Student: The target is a putative zinc ribbon domain-containing protein, with this sequence: MVQKTICQSCGTPIVSEEEFGTNADGSLNYEYCRKCFQNGKFTEPNITMEEMIKKVATEMIEIEKIPSKYAYKIAREYIPELKRWRSGPKS

The starting nanobody, numbered sequentially, is: QVQLQESGGGLVQPGGSLRLSCAASGSTSLIFEMGWYRQAPGKQRELVAAIRIDGITRYADSVKGRFTISRDNAKNTVYLQMNSLKPEDTAVYYCTAVLYFRSDDYWGQGTQVTVSS

Predicted structure:
């Protein structure tokens, strides 16, 4: 059974094997999704946390028809806690 | 939190049809995917069908062409239309939900489907 995982970059659930990211050697990466992580690298290495929040909230609004305020509230609550965006003391 | 309520299970003859329903309530705006797993006696749970909120579907090879998953956008309800049923489809069918930002799965109580002469 494939373990259900959320992408530690964008928070989207990874529900099938082809949606996992890939390491440099082509093996599956179980922390990040295919859209965010390929060939051992982030596909958008310079995107900021705030830009990711906007991107994810926009997708939720467009696909789920969620009210804009709610989508942004949720993305701002959860995105900073994902592994890619967590840091030690404020850096 | 999401609560899932299945309905529509029962006894049916081989070659028959059955329609399962699953209604979601609670924090439903975070649902990314809903679907169905099944577990036959002595077997492990297996995916049957799933539908993402963007409409993308996936099916187990054993049910492809016979089962159709669909979603009622207005009711947070998914349906599994099961046609050409076989005795090997006999199982408890569980509704499941997968949410954005959460790795936990949500599961219904299960509904029994029995295909027997």
């Amino acid at each position: 059974m494939v373990q259900k995982t959320i992408c530690q970059s964008c928070g989207t659930p990874i529900v099938s094997e082809e949606e996992f990211g890939t390491n440099a050697d082509g093996s599956l990466n179980y922390e990040y999704c295919r859209k965010c992580f390929q060939n051992g690298k982030f596909t958008e290495p310079n995107i900021t946390m705030e830009e990711m929040i906007k991107k994810v909230a926009t997708e939720m609004i467009e696909i789920e028809k969620i009210p804009s305020k709610y989508a942004y509230k949720i993305a701002r609550e959860y995105i900073p806690e994902l592994k890619r965006w967590r840091s030690g003391p404020k850096s | 939190q999401v609560q899932l309520q299945e309905s529509g299970g029962g006894l049916v003859q081989p070659g028959g049809s059955l329609r399962l329903s699953c209604a979601a309530s609670g924090s439903t705006s975070l649902i990314f995917e809903m679907g169905w797993y099944r577990q036959a006696p002595g077997k492990q749970r297996e995916l049957v069908a799933a539908i993402r909120i963007d409409g993308i579907t996936r099916y187990a090879d054993s049910v492809k062409g016979r089962f159709t998953i669909s979603r009622d956008n207005a009711k947070n309800t998914v349906y599994l239309q099961m046609n050409s049923l076989k005795p090997e489809d006999t199982a408890v069918y569980y509704c499941t939900a997968v949410l954005y930002f959460r790795s936990d799965d949500y599961w219904g109580q299960g509904t029994q489907v029995t295909v027997s002469s």

Tutor: Every structure and binding effect here is a computer prediction, not a measurement.

Student: What happens with S29D, I53R, R58Y and V98I together?

Tutor: Ser29 rests against the target's Ile66 and Tyr70, and Ile53 against its Ile63 and Glu64. Arg58 hydrogen-bonds to the target's Val15 backbone, while Val98 meets its Lys4 and Pro13. Predicted affinity is far lower. No reliable binding geometry emerges, and no single mutation can be blamed.

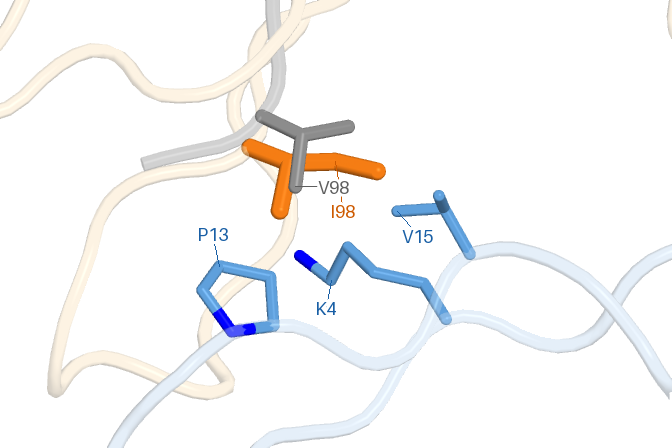
V98I near the target's Lys4, Pro13 and Val15, with the old side chain gray, the new one orange and target residues blue. Only one of the repeated predictions is pictured each time, with dashes for its possible hydrogen bonds; the text follows the consensus of the predictions, so the two can differ.

Student: And F101M, R102W and S103D, all in CDR3?

Tutor: Phe101 shares a backbone hydrogen bond with the target's Gly11 and nestles among its Val56, Met60, Ile74, Tyr78 and Ile79. Arg102 and Ser103 only graze the target's Ile6. The combination is predicted to be very damaging, leaving no dependable pose. Losing the ring from that hydrophobic pocket is a plausible cause.

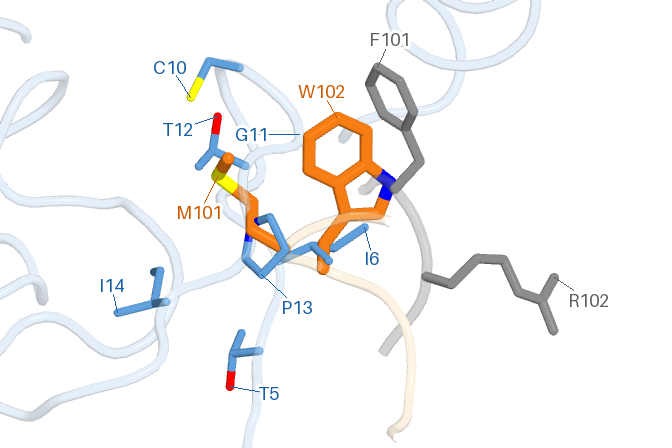
F101M and R102W, laid onto the earlier design's pose, near the target's Ile6, Gly11 and Pro13.

Student: What about S103R alone?

Tutor: Ser103 brushes the target's Lys4 and Ile6. This variant is predicted to bind more weakly. Arginine still only skims that stretch, though the binder's Arg71 gains a salt bridge to the target's Glu64. A long, positive side chain may sit poorly near the target's Lys4.

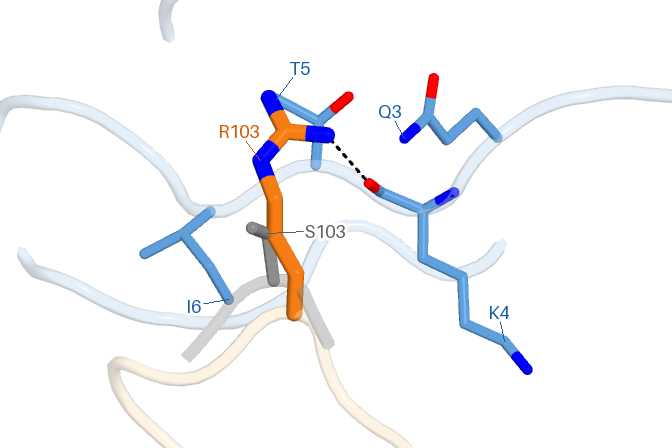
S103R beside target residues Gln3 through Ile6.

Student: How does L99M fare?

Tutor: Leu99, in CDR3, has glancing contact with the target's Ile6 and Pro13. The mutation is predicted to be tolerated, with little change, and is not kept. Methionine still grazes the target's Pro13, and its similar size and hydrophobicity probably let it stand in.

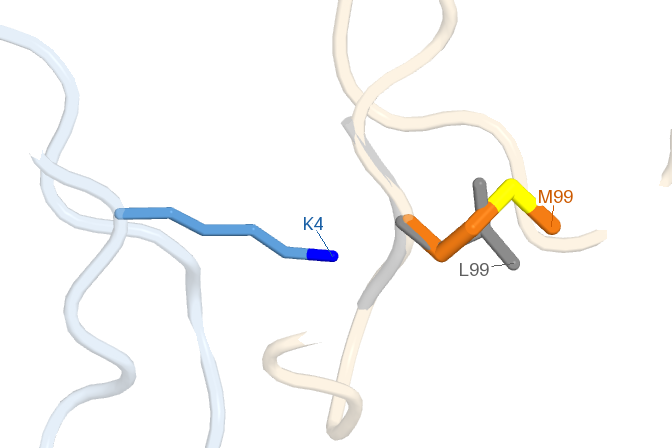
L99M with the target's Lys4.

Student: Suppose R52Y, L99F, Y100L and R102Q come together?

Tutor: Arg52, in CDR2, forms a salt bridge with the target's Glu19, and Tyr100 lies against its Pro13 and hydrogen-bonds to its Glu64. Leu99 and Arg102 are peripheral. Predicted affinity is much lower, with no trustworthy pose. Removing the partners of both glutamates could contribute.

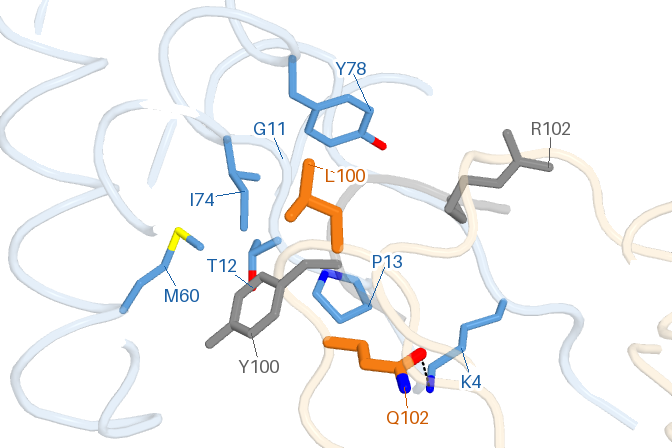
Y100L and R102Q near the target's Pro13, Met60 and Tyr78.

Student: What of F32L, R58K and R102T?

Tutor: Phe32, in CDR1, covers the target's Thr12, Pro13 and Val15. Arg58 holds the target's Val15 backbone, and Arg102 skims its Ile6. The variant is predicted to bind far more weakly and finds no convincing placement. Leucine offers less surface and lysine fewer hydrogen-bonding options, so either might matter.

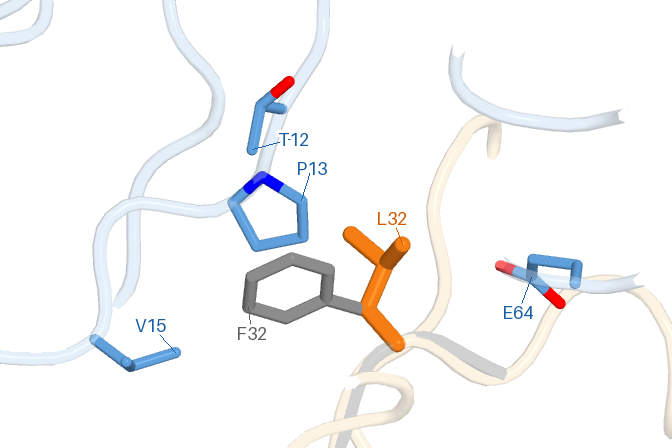
F32L, laid onto the earlier design's pose, near the target's Thr12, Pro13 and Val15.

Student: What does D105E do?

Tutor: Asp105, in CDR3, just reaches the target's Lys4. Predicted affinity is about the same, so the starting design remains the incumbent. The longer glutamate forms a salt bridge with that lysine, but the binder's Arg58 now lies near it too, and repulsion may cancel the gain.

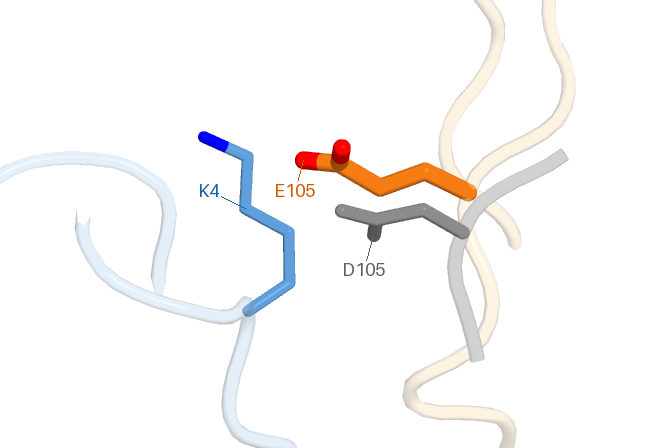
D105E beside the target's Lys4.

Student: And R102I?

Tutor: Arg102 has only its faint contact with the target's Ile6. The mutation is predicted to be advantageous, giving a new incumbent. Isoleucine settles against the target's Tyr78, probably extending the hydrophobic contact around the binder's Phe101.

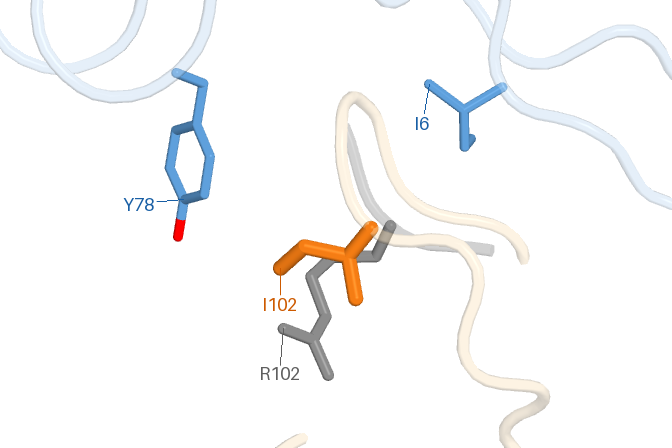
R102I with the target's Ile6 and Tyr78.

Student: How about E33L, T96F and Y100K?

Tutor: Glu33 touches the target's Val15, Thr96 has no stable contact, and Tyr100 now spans the target's Thr12, Pro13, Met60 and Glu64. Predicted affinity is higher, and all three are carried forward. Leu33 loses contact, Phe96 reaches the target's Val2, and Lys100 forms a salt bridge with its Glu64. That charge pairing may help, though its effect isn't isolated.

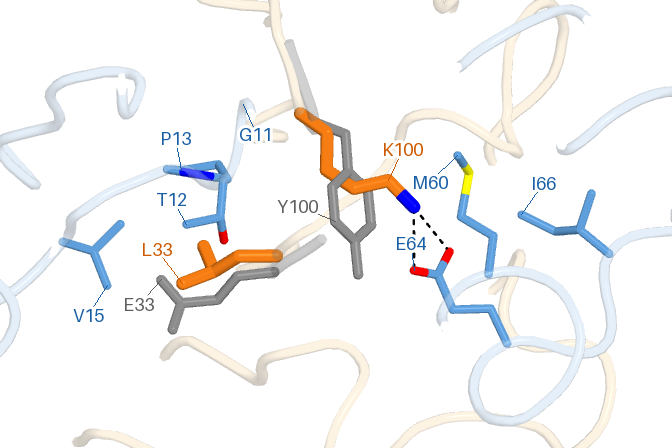
Y100K and E33L near the target's Pro13, Val15 and Glu64.

Student: What follows from L33E, I53T, I102R and D105P?

Tutor: In the incumbent, Leu33 has no lasting contact, while Ile53 meets the target's Glu64, Ile102 its Tyr78, and Asp105 pairs with its Lys4. This variant is predicted to bind more tightly and becomes the incumbent. Glu33 regains the target's Val15, Thr53 hydrogen-bonds to its Glu64, Arg102 makes a backbone hydrogen bond to its Gln3, and Pro105 lies against its Val2. Proline may steady CDR3 along the target's N-terminus, but the credit belongs to the set.

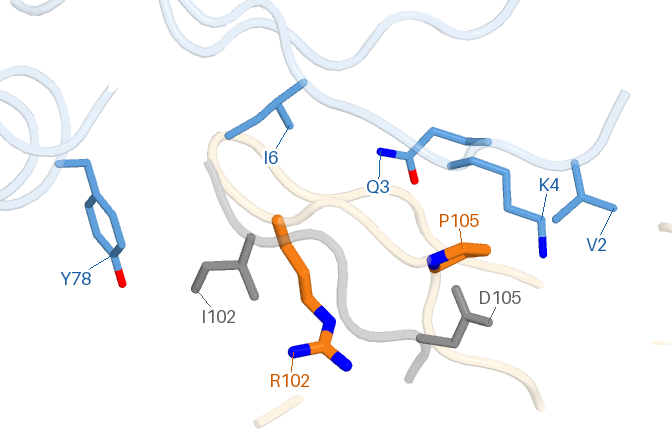
I102R and D105P near the target's Val2, Gln3 and Tyr78.

Student: What about S29Y, F101H, S103D and D104T?

Tutor: Ser29 grazes the target's Ile66 and Tyr70, and Asp104 its Gln3 and Lys4. Phe101 fills the pocket, and Ser103 now makes backbone hydrogen bonds to the target's Gln3 and Thr5. These mutations are predicted to be severely damaging, and the pose becomes uncertain. Polar histidine may suit the pocket badly, although the others could contribute.

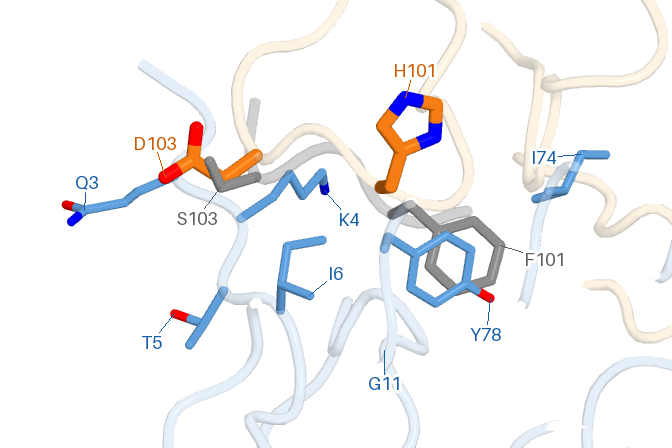
F101H and S103D near the target's Gln3, Thr5, Gly11 and Tyr78.

Student: And F101Y by itself?

Tutor: Phe101 sits among the target's Gly11, Val56, Met60, Ile74 and Tyr78. With tyrosine, predicted affinity is far lower and no credible pose remains. Only a hydroxyl is added, which suggests the pocket has no room or hydrogen-bonding partner for it.

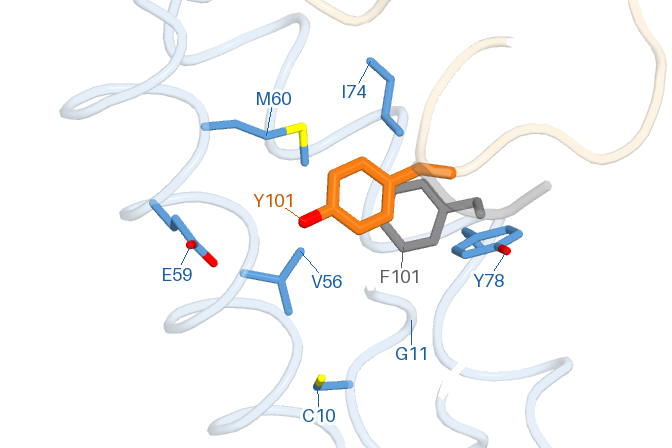
F101Y among the target's Gly11, Val56, Met60, Ile74 and Tyr78.

Student: What happens with F96T?

Tutor: Phe96, at the base of CDR3, no longer has a persistent target contact. Restoring threonine is predicted to be advantageous, and this becomes the incumbent. Thr96 makes no stable contact either, while Phe32 lets go of the target's Val15 and Thr53 loses its hydrogen bond to the target's Glu64. The contacts don't explain the gain.

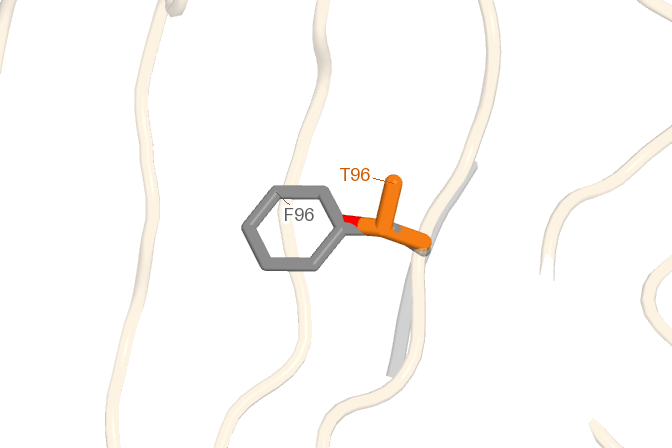
F96T, with no target residue close enough to be drawn.

Student: How do F32E, R58T and L99F fare?

Tutor: Phe32 rests against the target's Pro13, Leu99 brushes it, and Arg58 grips the target's Val15. The variant is predicted to bind much more weakly. Glu32 brings negative charge near the target's Glu64, Thr58 loses the backbone hydrogen bond, and Phe99 adds little. Repulsion and the lost bond are plausible causes.

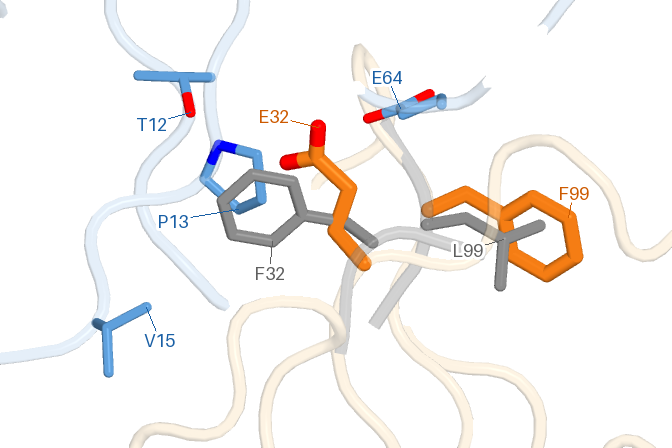
F32E and L99F near the target's Pro13, Val15 and Glu64.

Student: And S29Y, E33S, K100F and F101G?

Tutor: Ser29 now hydrogen-bonds to the target's Tyr70, Glu33 touches its Val15, Lys100 pairs with its Glu64, and Phe101 occupies the pocket. Predicted affinity is drastically lower, without a reliable pose. Glycine would leave the pocket empty and phenylalanine cannot form the salt bridge, but their effects can't be separated.

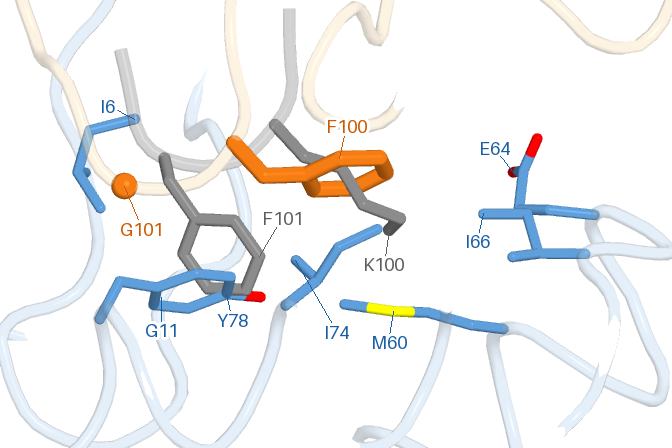
K100F and F101G near the target's Met60, Glu64, Ile74 and Tyr78.

Student: What does R102Y do?

Tutor: Arg102 has its backbone hydrogen bond to the target's Gln3. The mutation is predicted to be highly damaging. Tyrosine contacts and hydrogen-bonds to the target's Tyr78, but Ser103 loses its bond to the target's Gln3, and Phe101 its contact with the target's Met60. Isoleucine reached the same tyrosine favorably in an earlier design, so perhaps the larger ring displaces this version of the loop.

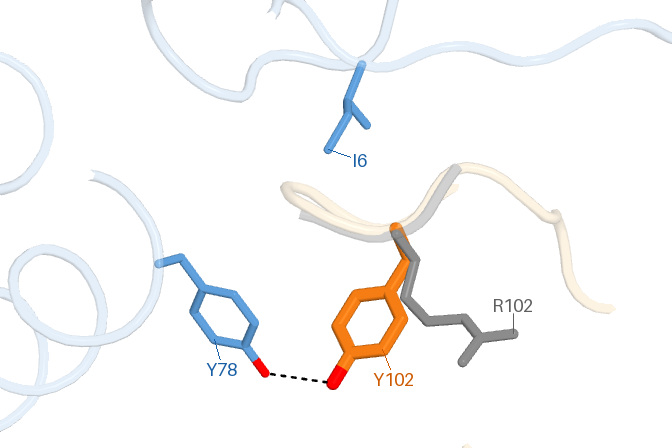
R102Y with the target's Ile6 and Tyr78.

Student: What about L99A?

Tutor: Leu99 only grazes the target's Pro13. With alanine, the nanobody is predicted to bind far more weakly. That light contact survives, but Arg102 and Ser103 lose their backbone hydrogen bonds to the target's N-terminal stretch. Since methionine was tolerated, hydrophobic bulk here probably supports the shape of CDR3.

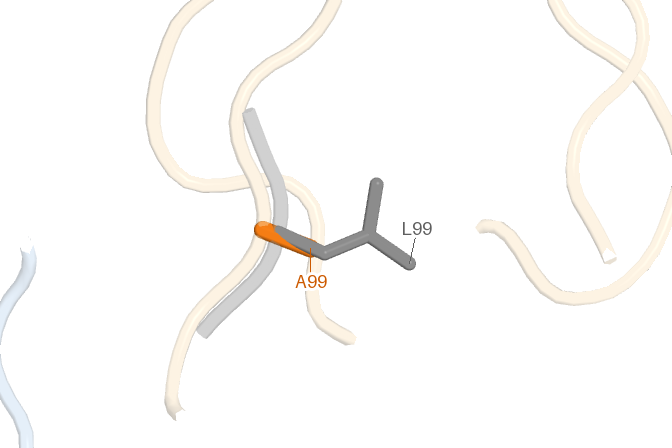
L99A, with no target residue near enough to be drawn.

Student: And E33Y?

Tutor: Glu33, in CDR1, lies against the target's Val15. Predicted affinity is much lower. Tyrosine keeps that contact and hydrogen-bonds to the target's Glu19, and Arg58 gains a salt bridge to its Glu18. However, Arg58 stops packing against the target's Val15, and Val98 and Arg102 lose its Gln3. The ring may push its neighbors out of place.

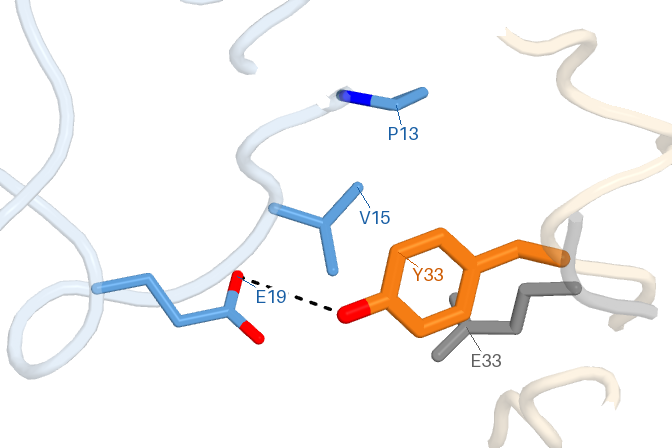
E33Y near the target's Pro13, Val15 and Glu19.

Student: Which design is best overall?

Tutor: The incumbent from F96T, which differs from the start by I53T, Y100K and D105P. It has a confidently modelled interface and is predicted to bind far more tightly than the starting nanobody.

Its sequence is: QVQLQESGGGLVQPGGSLRLSCAASGSTSLIFEMGWYRQAPGKQRELVAAIRTDGITRYADSVKGRFTISRDNAKNTVYLQMNSLKPEDTAVYYCTAVLKFRSDPYWGQGTQVTVSS

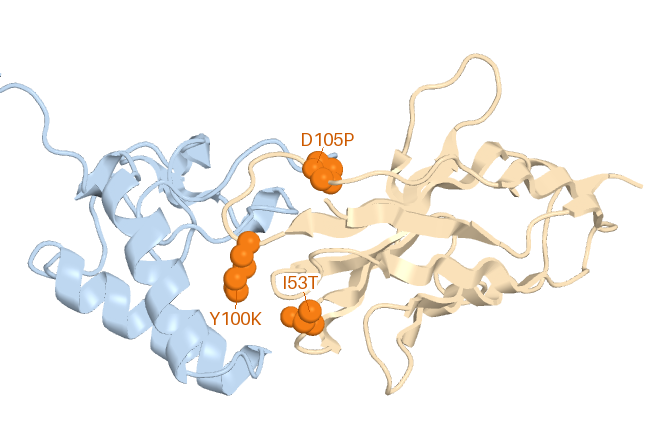
The final complex, with the target pale blue, the binder pale orange and side chains that differ from the start as orange spheres.

Student: So what does this target want from a binder?

Tutor: The predictions favor phenylalanine at binder position 101, in the pocket lined by the target's Val56, Met60, Ile74 and Tyr78, with its backbone bonded to the target's Gly11. Beside it, they favor Lys100 facing the target's Glu64, though lysine was never introduced alone.

They also favor a CDR3 that follows the target's N-terminus. Arg102 and a small Ser103 supply backbone hydrogen bonds, Pro105 meets the target's Val2 and Gln3, and leucine or methionine at 99 appears to support the loop. The framework's Tyr37 and Trp107 join in against the target's Val2.

Around the target's Pro13 and Val15, the favored design keeps nonpolar Phe32 and Val98, along with Glu33 and the hydrogen-bonding Arg58. Its Ser29 bonds to the target's Tyr70, and its Leu30 covers the target's Ile74.

The predictions disfavor tyrosine at binder positions 33, 101 and 102, phenylalanine at 96, alanine at 99, arginine at 103 and possibly negative charge at 32. Above all, they disfavor new side-chain contacts that come at the cost of the pocket fit or the backbone hydrogen bonds.